Human neurofascin is a cell adhesion protein of the nervous system, and the target here was one of its Ig-like C2-type domains. The site was a face of beta strands and neighboring loops, mixing aromatic, polar and positively charged side chains.

Target sequence: PTITKQSAKDHIVDPRDNILIECEAKGNPAPSFHWTRNSRFFNIAKDPRVSMRRRSGTLVIDFRSGGRPEEYEGEYQCFARNKFGTALSNRIRLQVS

Starting minibinder, 94 residues: PYSVMNSVPGKARDIKAVRVTSLITGEVHTFPISEVRADQPPVPLGGGFSADVVPRPDDDDPDPANQSFFVFIDADDEDDVEKAKIEVIYVNDN

At the start, the binder's M5, F70 and F72 gathered around target F79, while its D74 paired with target R81 and an acidic loop met target R91. All structures and binding outcomes here were computed, with no experiments behind them.

## Trial 1: S7F/S68D

Binder S7 grazed target S39 and R40, while binder S68 had no lasting contact. With S7F/S68D, the binder ended up with far better predicted binding and became the running best.

The new F7 only brushed target S39, and D68 found no steady partner. Binder R56 gained packing against target Q77, while binder R56 and D59 lost their salt bridges to target E75 and R91, respectively. These shifts did not readily explain so large a gain.

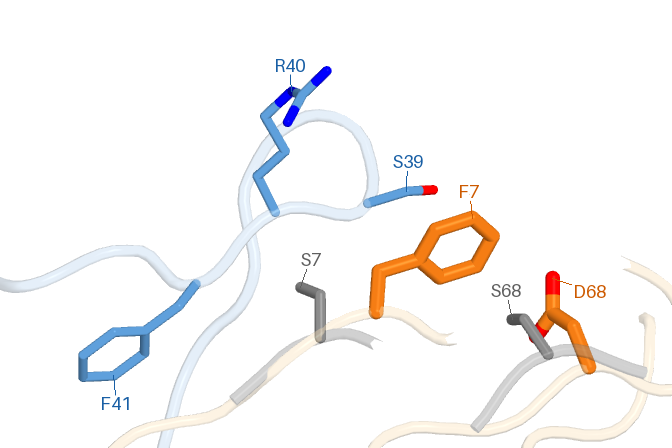
S7F/S68D, with old side chains in gray, new ones in orange, and target S39, R40 and F41 in blue. Here and below, any dashes link polar atoms that lie close in one sampled model; the description keeps to bonds found in a majority of the models.

## Trial 2: D60T/F72Y

Binder D60 skimmed target K9, and binder F72 rested against target H34, F79 and R81. Predicted binding after D60T/F72Y deteriorated sharply.

The variant could not be placed reliably on the target. Tyrosine's added hydroxyl may have been hard to accommodate, though D60T could also have been responsible.

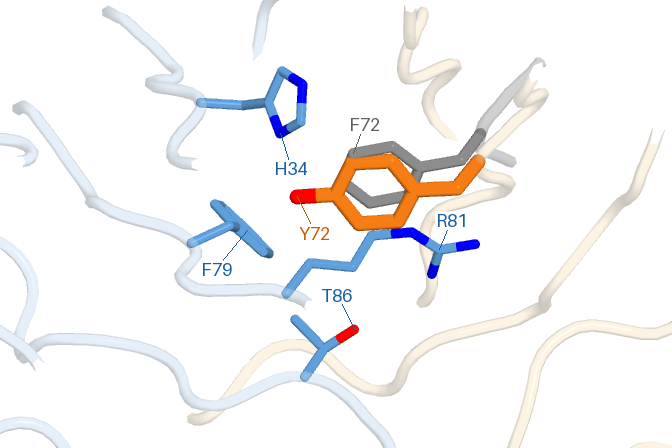
F72Y beside target H34, F79, R81 and T86.

## Trial 3: M5W/D39Y

Binder M5 nestled against target T36, F41 and F79, while binder D39 just reached target F84 and G85. M5W/D39Y was predicted to be highly unfavorable for binding.

No trustworthy complex emerged. A rigid tryptophan was perhaps too bulky for a space that flexible methionine could fit.

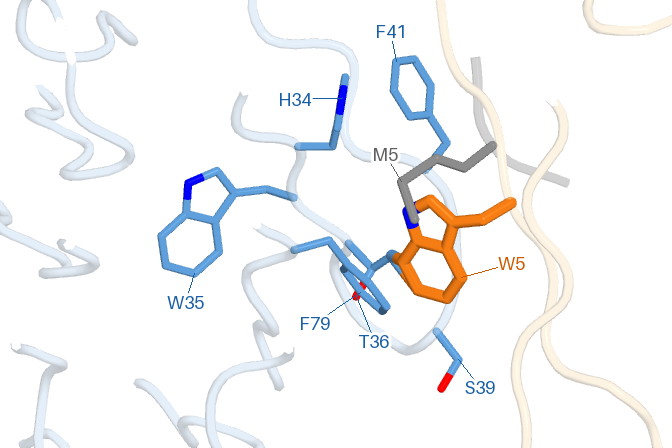
M5W among target T36, F41, F79 and their neighbors.

## Trial 4: P57Y/D60E

In the binder's acidic loop, P57 made a backbone hydrogen bond to target R91, and D60 lightly touched target K9. Given P57Y/D60E, the binder came out far worse in predicted binding.

The backbone of Y57 bonded to target Q77 instead, and E60 had no stable contact. Binder D59 traded target R91 for a salt bridge with target K9, binder D58 took up R91, and binder V4 left target F41. Proline's ring may have been holding the loop in a useful shape.

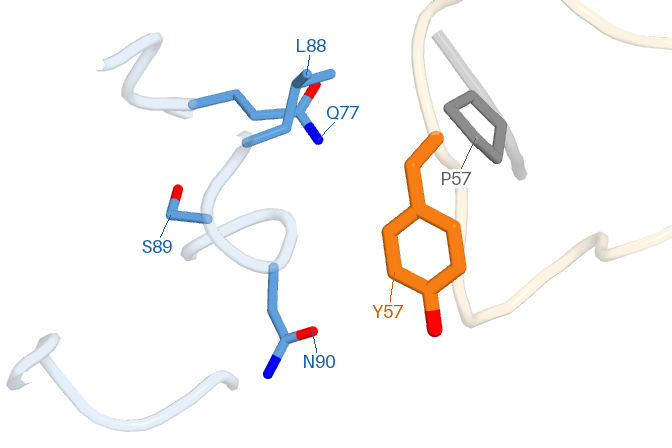
P57Y near target Q77, L88, S89 and N90.

## Trial 5: A38G/V54I

Binder A38 was hydrogen-bonded to target T86, backbone to backbone, and binder V54 leaned on target F79 and T86. Modelled binding deteriorated after A38G/V54I.

Both new residues kept those contacts, and binder D52 gained a salt bridge to target R81, so the contacts left the decline unexplained. Glycine may have loosened its loop, or isoleucine fitted less comfortably.

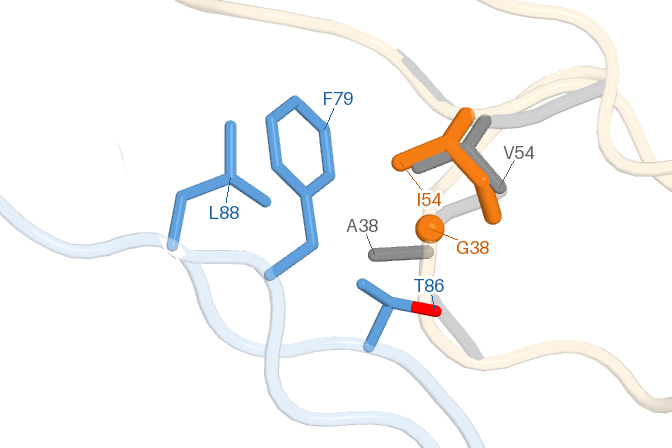
A38G/V54I with target F79, T86 and L88.

## Trial 6: R56D/D59Q

Binder R56 hydrogen-bonded to target S39 and Q77 and lay against Q77, F79 and L88, close to the target's similarly charged R91. Binder D59 touched that arginine and bonded to its backbone. R56D/D59Q was strongly unfavorable for computed binding.

The prediction found no dependable binding position. Aspartate offered a charge complementary to target R91, but probably lacked the reach to replace arginine's hydrogen bonds and packing. The effect of D59Q could not be separated out.

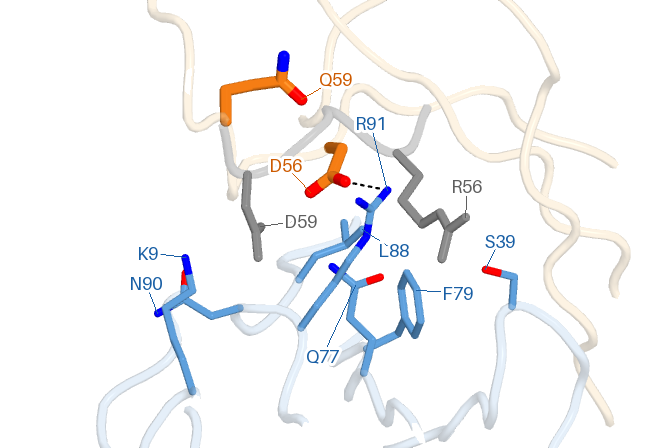
R56D/D59Q with target residues including S39, Q77, L88 and R91.

## Trial 7: M5W/D39N

Binder M5 still sat against target T36, F41 and F79, with binder D39 at the fringe of target F84 and G85. As for M5W/D39N, the binder was predicted to bind far worse.

Its placement was again uncertain. The same result with a much smaller residue at position 39 cast suspicion on tryptophan, although both M5W variants had also given up D39.

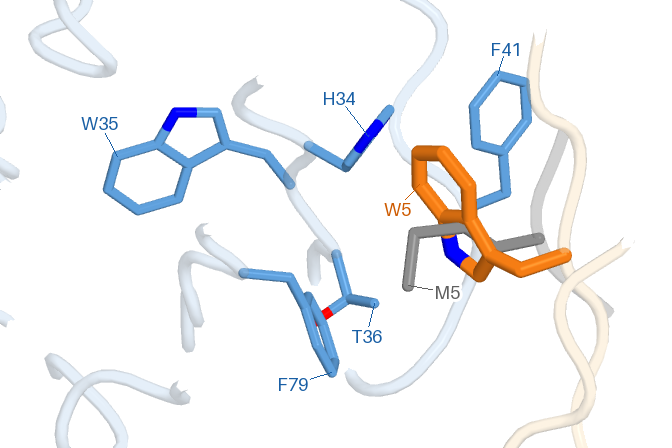
M5W against target H34, W35, T36, F41 and F79.

## Trial 8: V4I/D52S

Binder V4 rested on target F41, and binder D52 had only glancing contact with target R81. Expected binding declined after V4I/D52S.

S52 formed a hydrogen bond to target R81 and binder D59 settled against target K9, but I4 made no steady contact. Losing the packing on target F41 may have outweighed those additions.

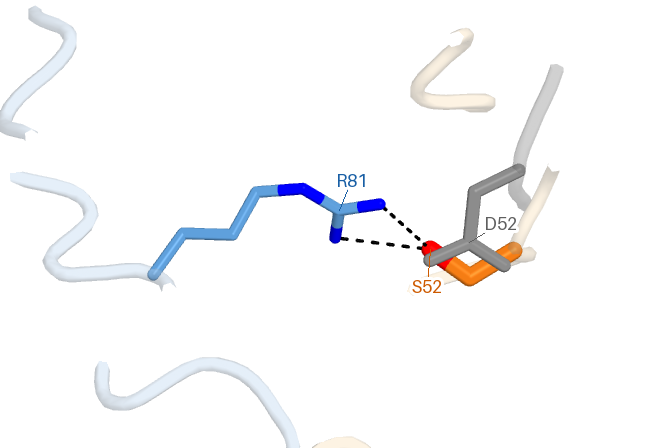
D52S next to target R81.

## Trial 9: P41I/F70W

Binder P41 brushed target K83, while binder F70 covered target T36, S39 and F79. P41I/F70W was very unfavorable for predicted binding.

I41 kept the light touch, and W70 kept its predecessor's partners while adding target R40. The contacts offered no clear cause, though the larger ring or the loss of a loop proline could have disturbed the fit.

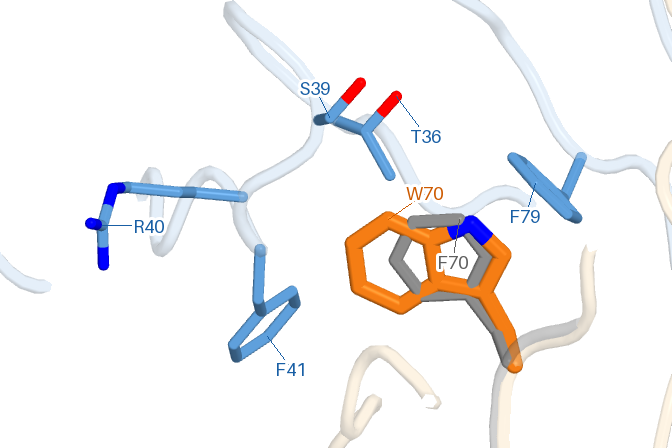
F70W with target T36, S39, R40, F41 and F79.

## Trial 10: P57W/F72H

The backbone of binder P57 bonded to target R91, and binder F72 lay across target H34, F79 and R81. P57W/F72H left the binder with much poorer modelled binding.

No convincing arrangement was found. Removing proline may have relaxed the loop, and the smaller, more polar histidine may have been a poor substitute for a phenyl ring.

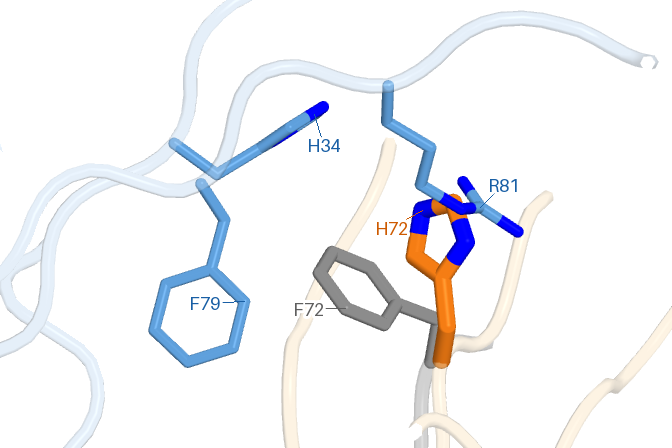
F72H laid onto the earlier design's pose, with target H34, F79 and R81.

## Trial 11: M5I/E78A

Binder M5 touched target T36, F41 and F79, whereas E78, in a binder helix, had no regular target partner. Predicted binding improved after M5I/E78A, making this the running best.

I5 held on to target T36 and F41 but not F79, and A78 made no steady contact. Binder R56 exchanged packing on target F79 for target R91. Beta-branched isoleucine may have suited its strand, and alanine its helix, but neither was tried alone.

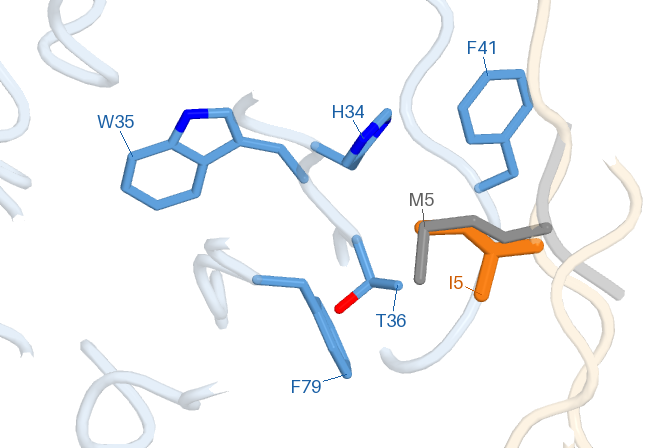
M5I alongside target T36, F41, F79 and nearby residues.

## Trial 12: I5E/P57I

Binder I5 now met target T36 and F41, and binder P57 retained its backbone bond to target R91. I5E/P57I was computed to be highly unfavorable for binding.

The complex could not be modelled with confidence. A charged glutamate probably sat poorly against target F41, and the lost proline may have added to the cost.

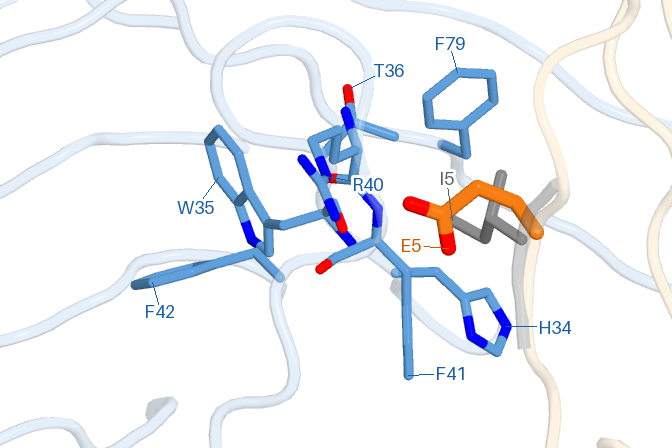
I5E superimposed on the earlier design's pose, near target T36, F41 and F79.

## Trial 13: R56Y/D60Y

Binder R56 hydrogen-bonded to target S39 and Q77 and pressed against Q77, L88 and R91, while binder D60 grazed target K9. With R56Y/D60Y, the binder ended up far weaker in the prediction.

Y56 bonded to target T36 and, through its backbone, R91, and lay against target S39, Q77, F79 and R91. Y60 had no lasting contact. Among other shifts, binder V4 and I5 lost target F41 and T36, respectively, suggesting that the new contacts came at the expense of the wider fit.

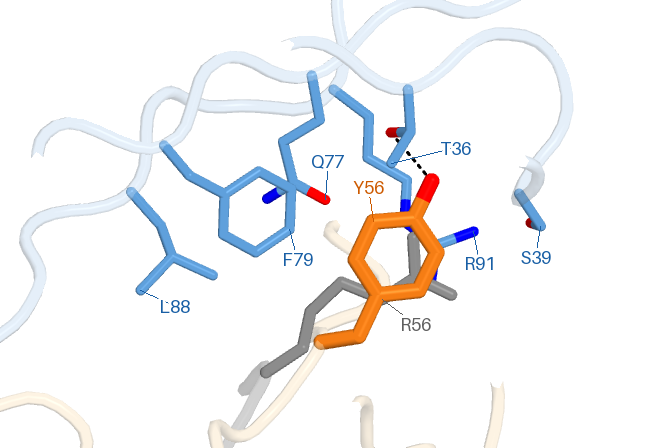
R56Y amid target T36, S39, Q77, F79, L88 and R91.

## Trial 14: V4I/D39S

Binder V4 leaned on target F41, and binder D39 skirted target F84 and G85. Computed binding fell steeply after V4I/D39S.

There was no reliable complex to inspect. Both variants carrying V4I had lost ground, hinting at little room beside target F41, though losing D39 may also have mattered.

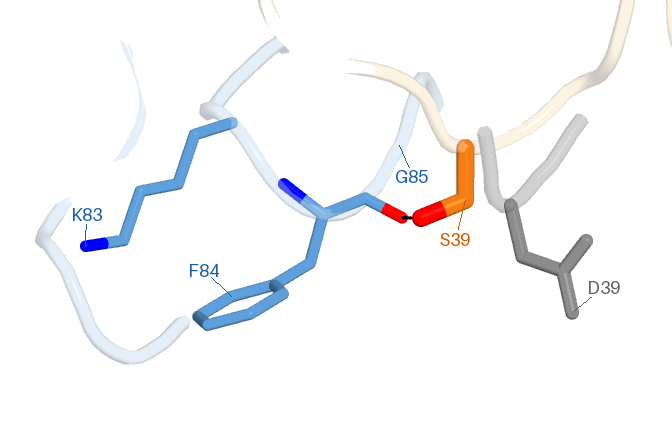
D39S near target K83, F84 and G85.

## Trial 15: Q40N/P57Y

Binder Q40 lightly met target F84 and G85, and the backbone of binder P57 held target R91. Q40N/P57Y was strongly unfavorable for expected binding.

N40 brushed only target G85, and Y57 had no steady partner. Binder D59 and F70 lost packing on target R91 and T36, respectively, although binder D52 gained a salt bridge to target R81. The missing proline was again a plausible cause.

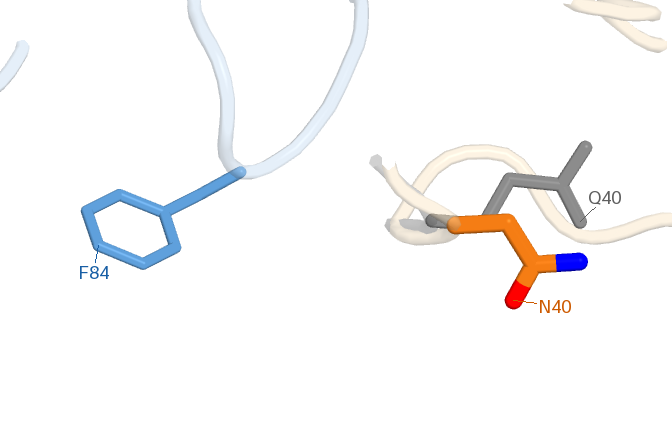
Q40N beside target F84.

## Trial 16: D39P/V54N

Binder D39 just reached target F84 and G85, while binder V54 sat on target F79 and T86. As for D39P/V54N, the binder was expected to bind far worse.

P39 grazed target G85 and T86, N54 made no stable contact, and binder A38 lost its backbone bond to target T86. Gains elsewhere, such as binder I5 reaching target F79, did not compensate. Proline may have bent the loop, and polar asparagine was probably ill suited to valine's packing role.

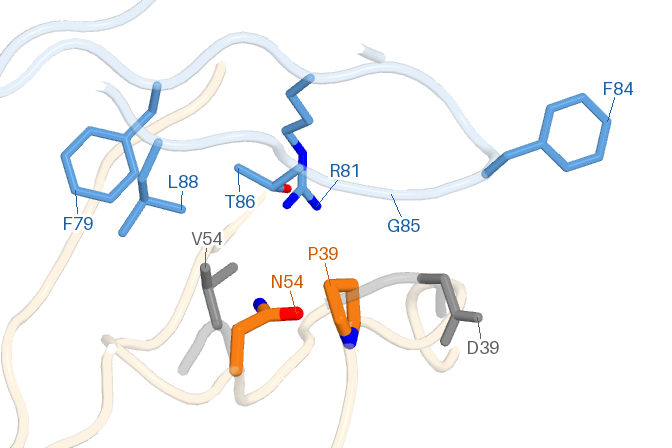
D39P/V54N with target residues including F79, G85 and T86.

## What the target wants

The best design overall came from trial 11 and carried M5I/S7F/S68D/E78A. Its interface was confidently modelled, and its predicted binding was far better than the start's.

Final sequence: PYSVINFVPGKARDIKAVRVTSLITGEVHTFPISEVRADQPPVPLGGGFSADVVPRPDDDDPDPANQDFFVFIDADDADDVEKAKIEVIYVNDN

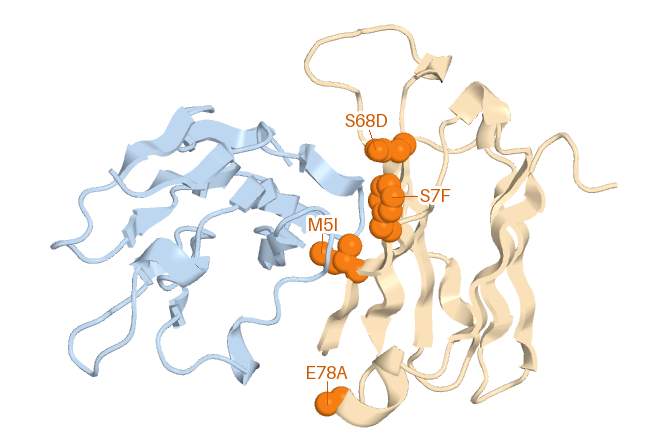
The whole final complex, with the target in pale blue, the binder in pale orange, and side chains that differ from the start as orange spheres.

Because replacements came in pairs, the preferences of single positions remained inferences. The predictions favored compact hydrophobic side chains on the binder's strands: V4 and I5 against target F41, and V54 against target F79 and T86. They also favored keeping phenylalanines at binder positions 70 and 72, around target F79. Binder F7 and D68 helped as a pair despite little direct contact.

Around that center, the favored design kept the long binder R56 bonded to target S39 and Q77, binder P57 and D59 beside target R91, and the acidic binder D74 paired with target R81. The backbone of binder A38 bonded to target T86, and binder P42 rested on target K83.

The predictions disfavored variants with tryptophan at binder position 5 or 70, more polar side chains at 5, 54 or 72, or replacements of binder D39, R56 or P57. They generally favored preserving the existing fit over adding contacts, since a new hydrogen bond or salt bridge often accompanied poorer modelled binding.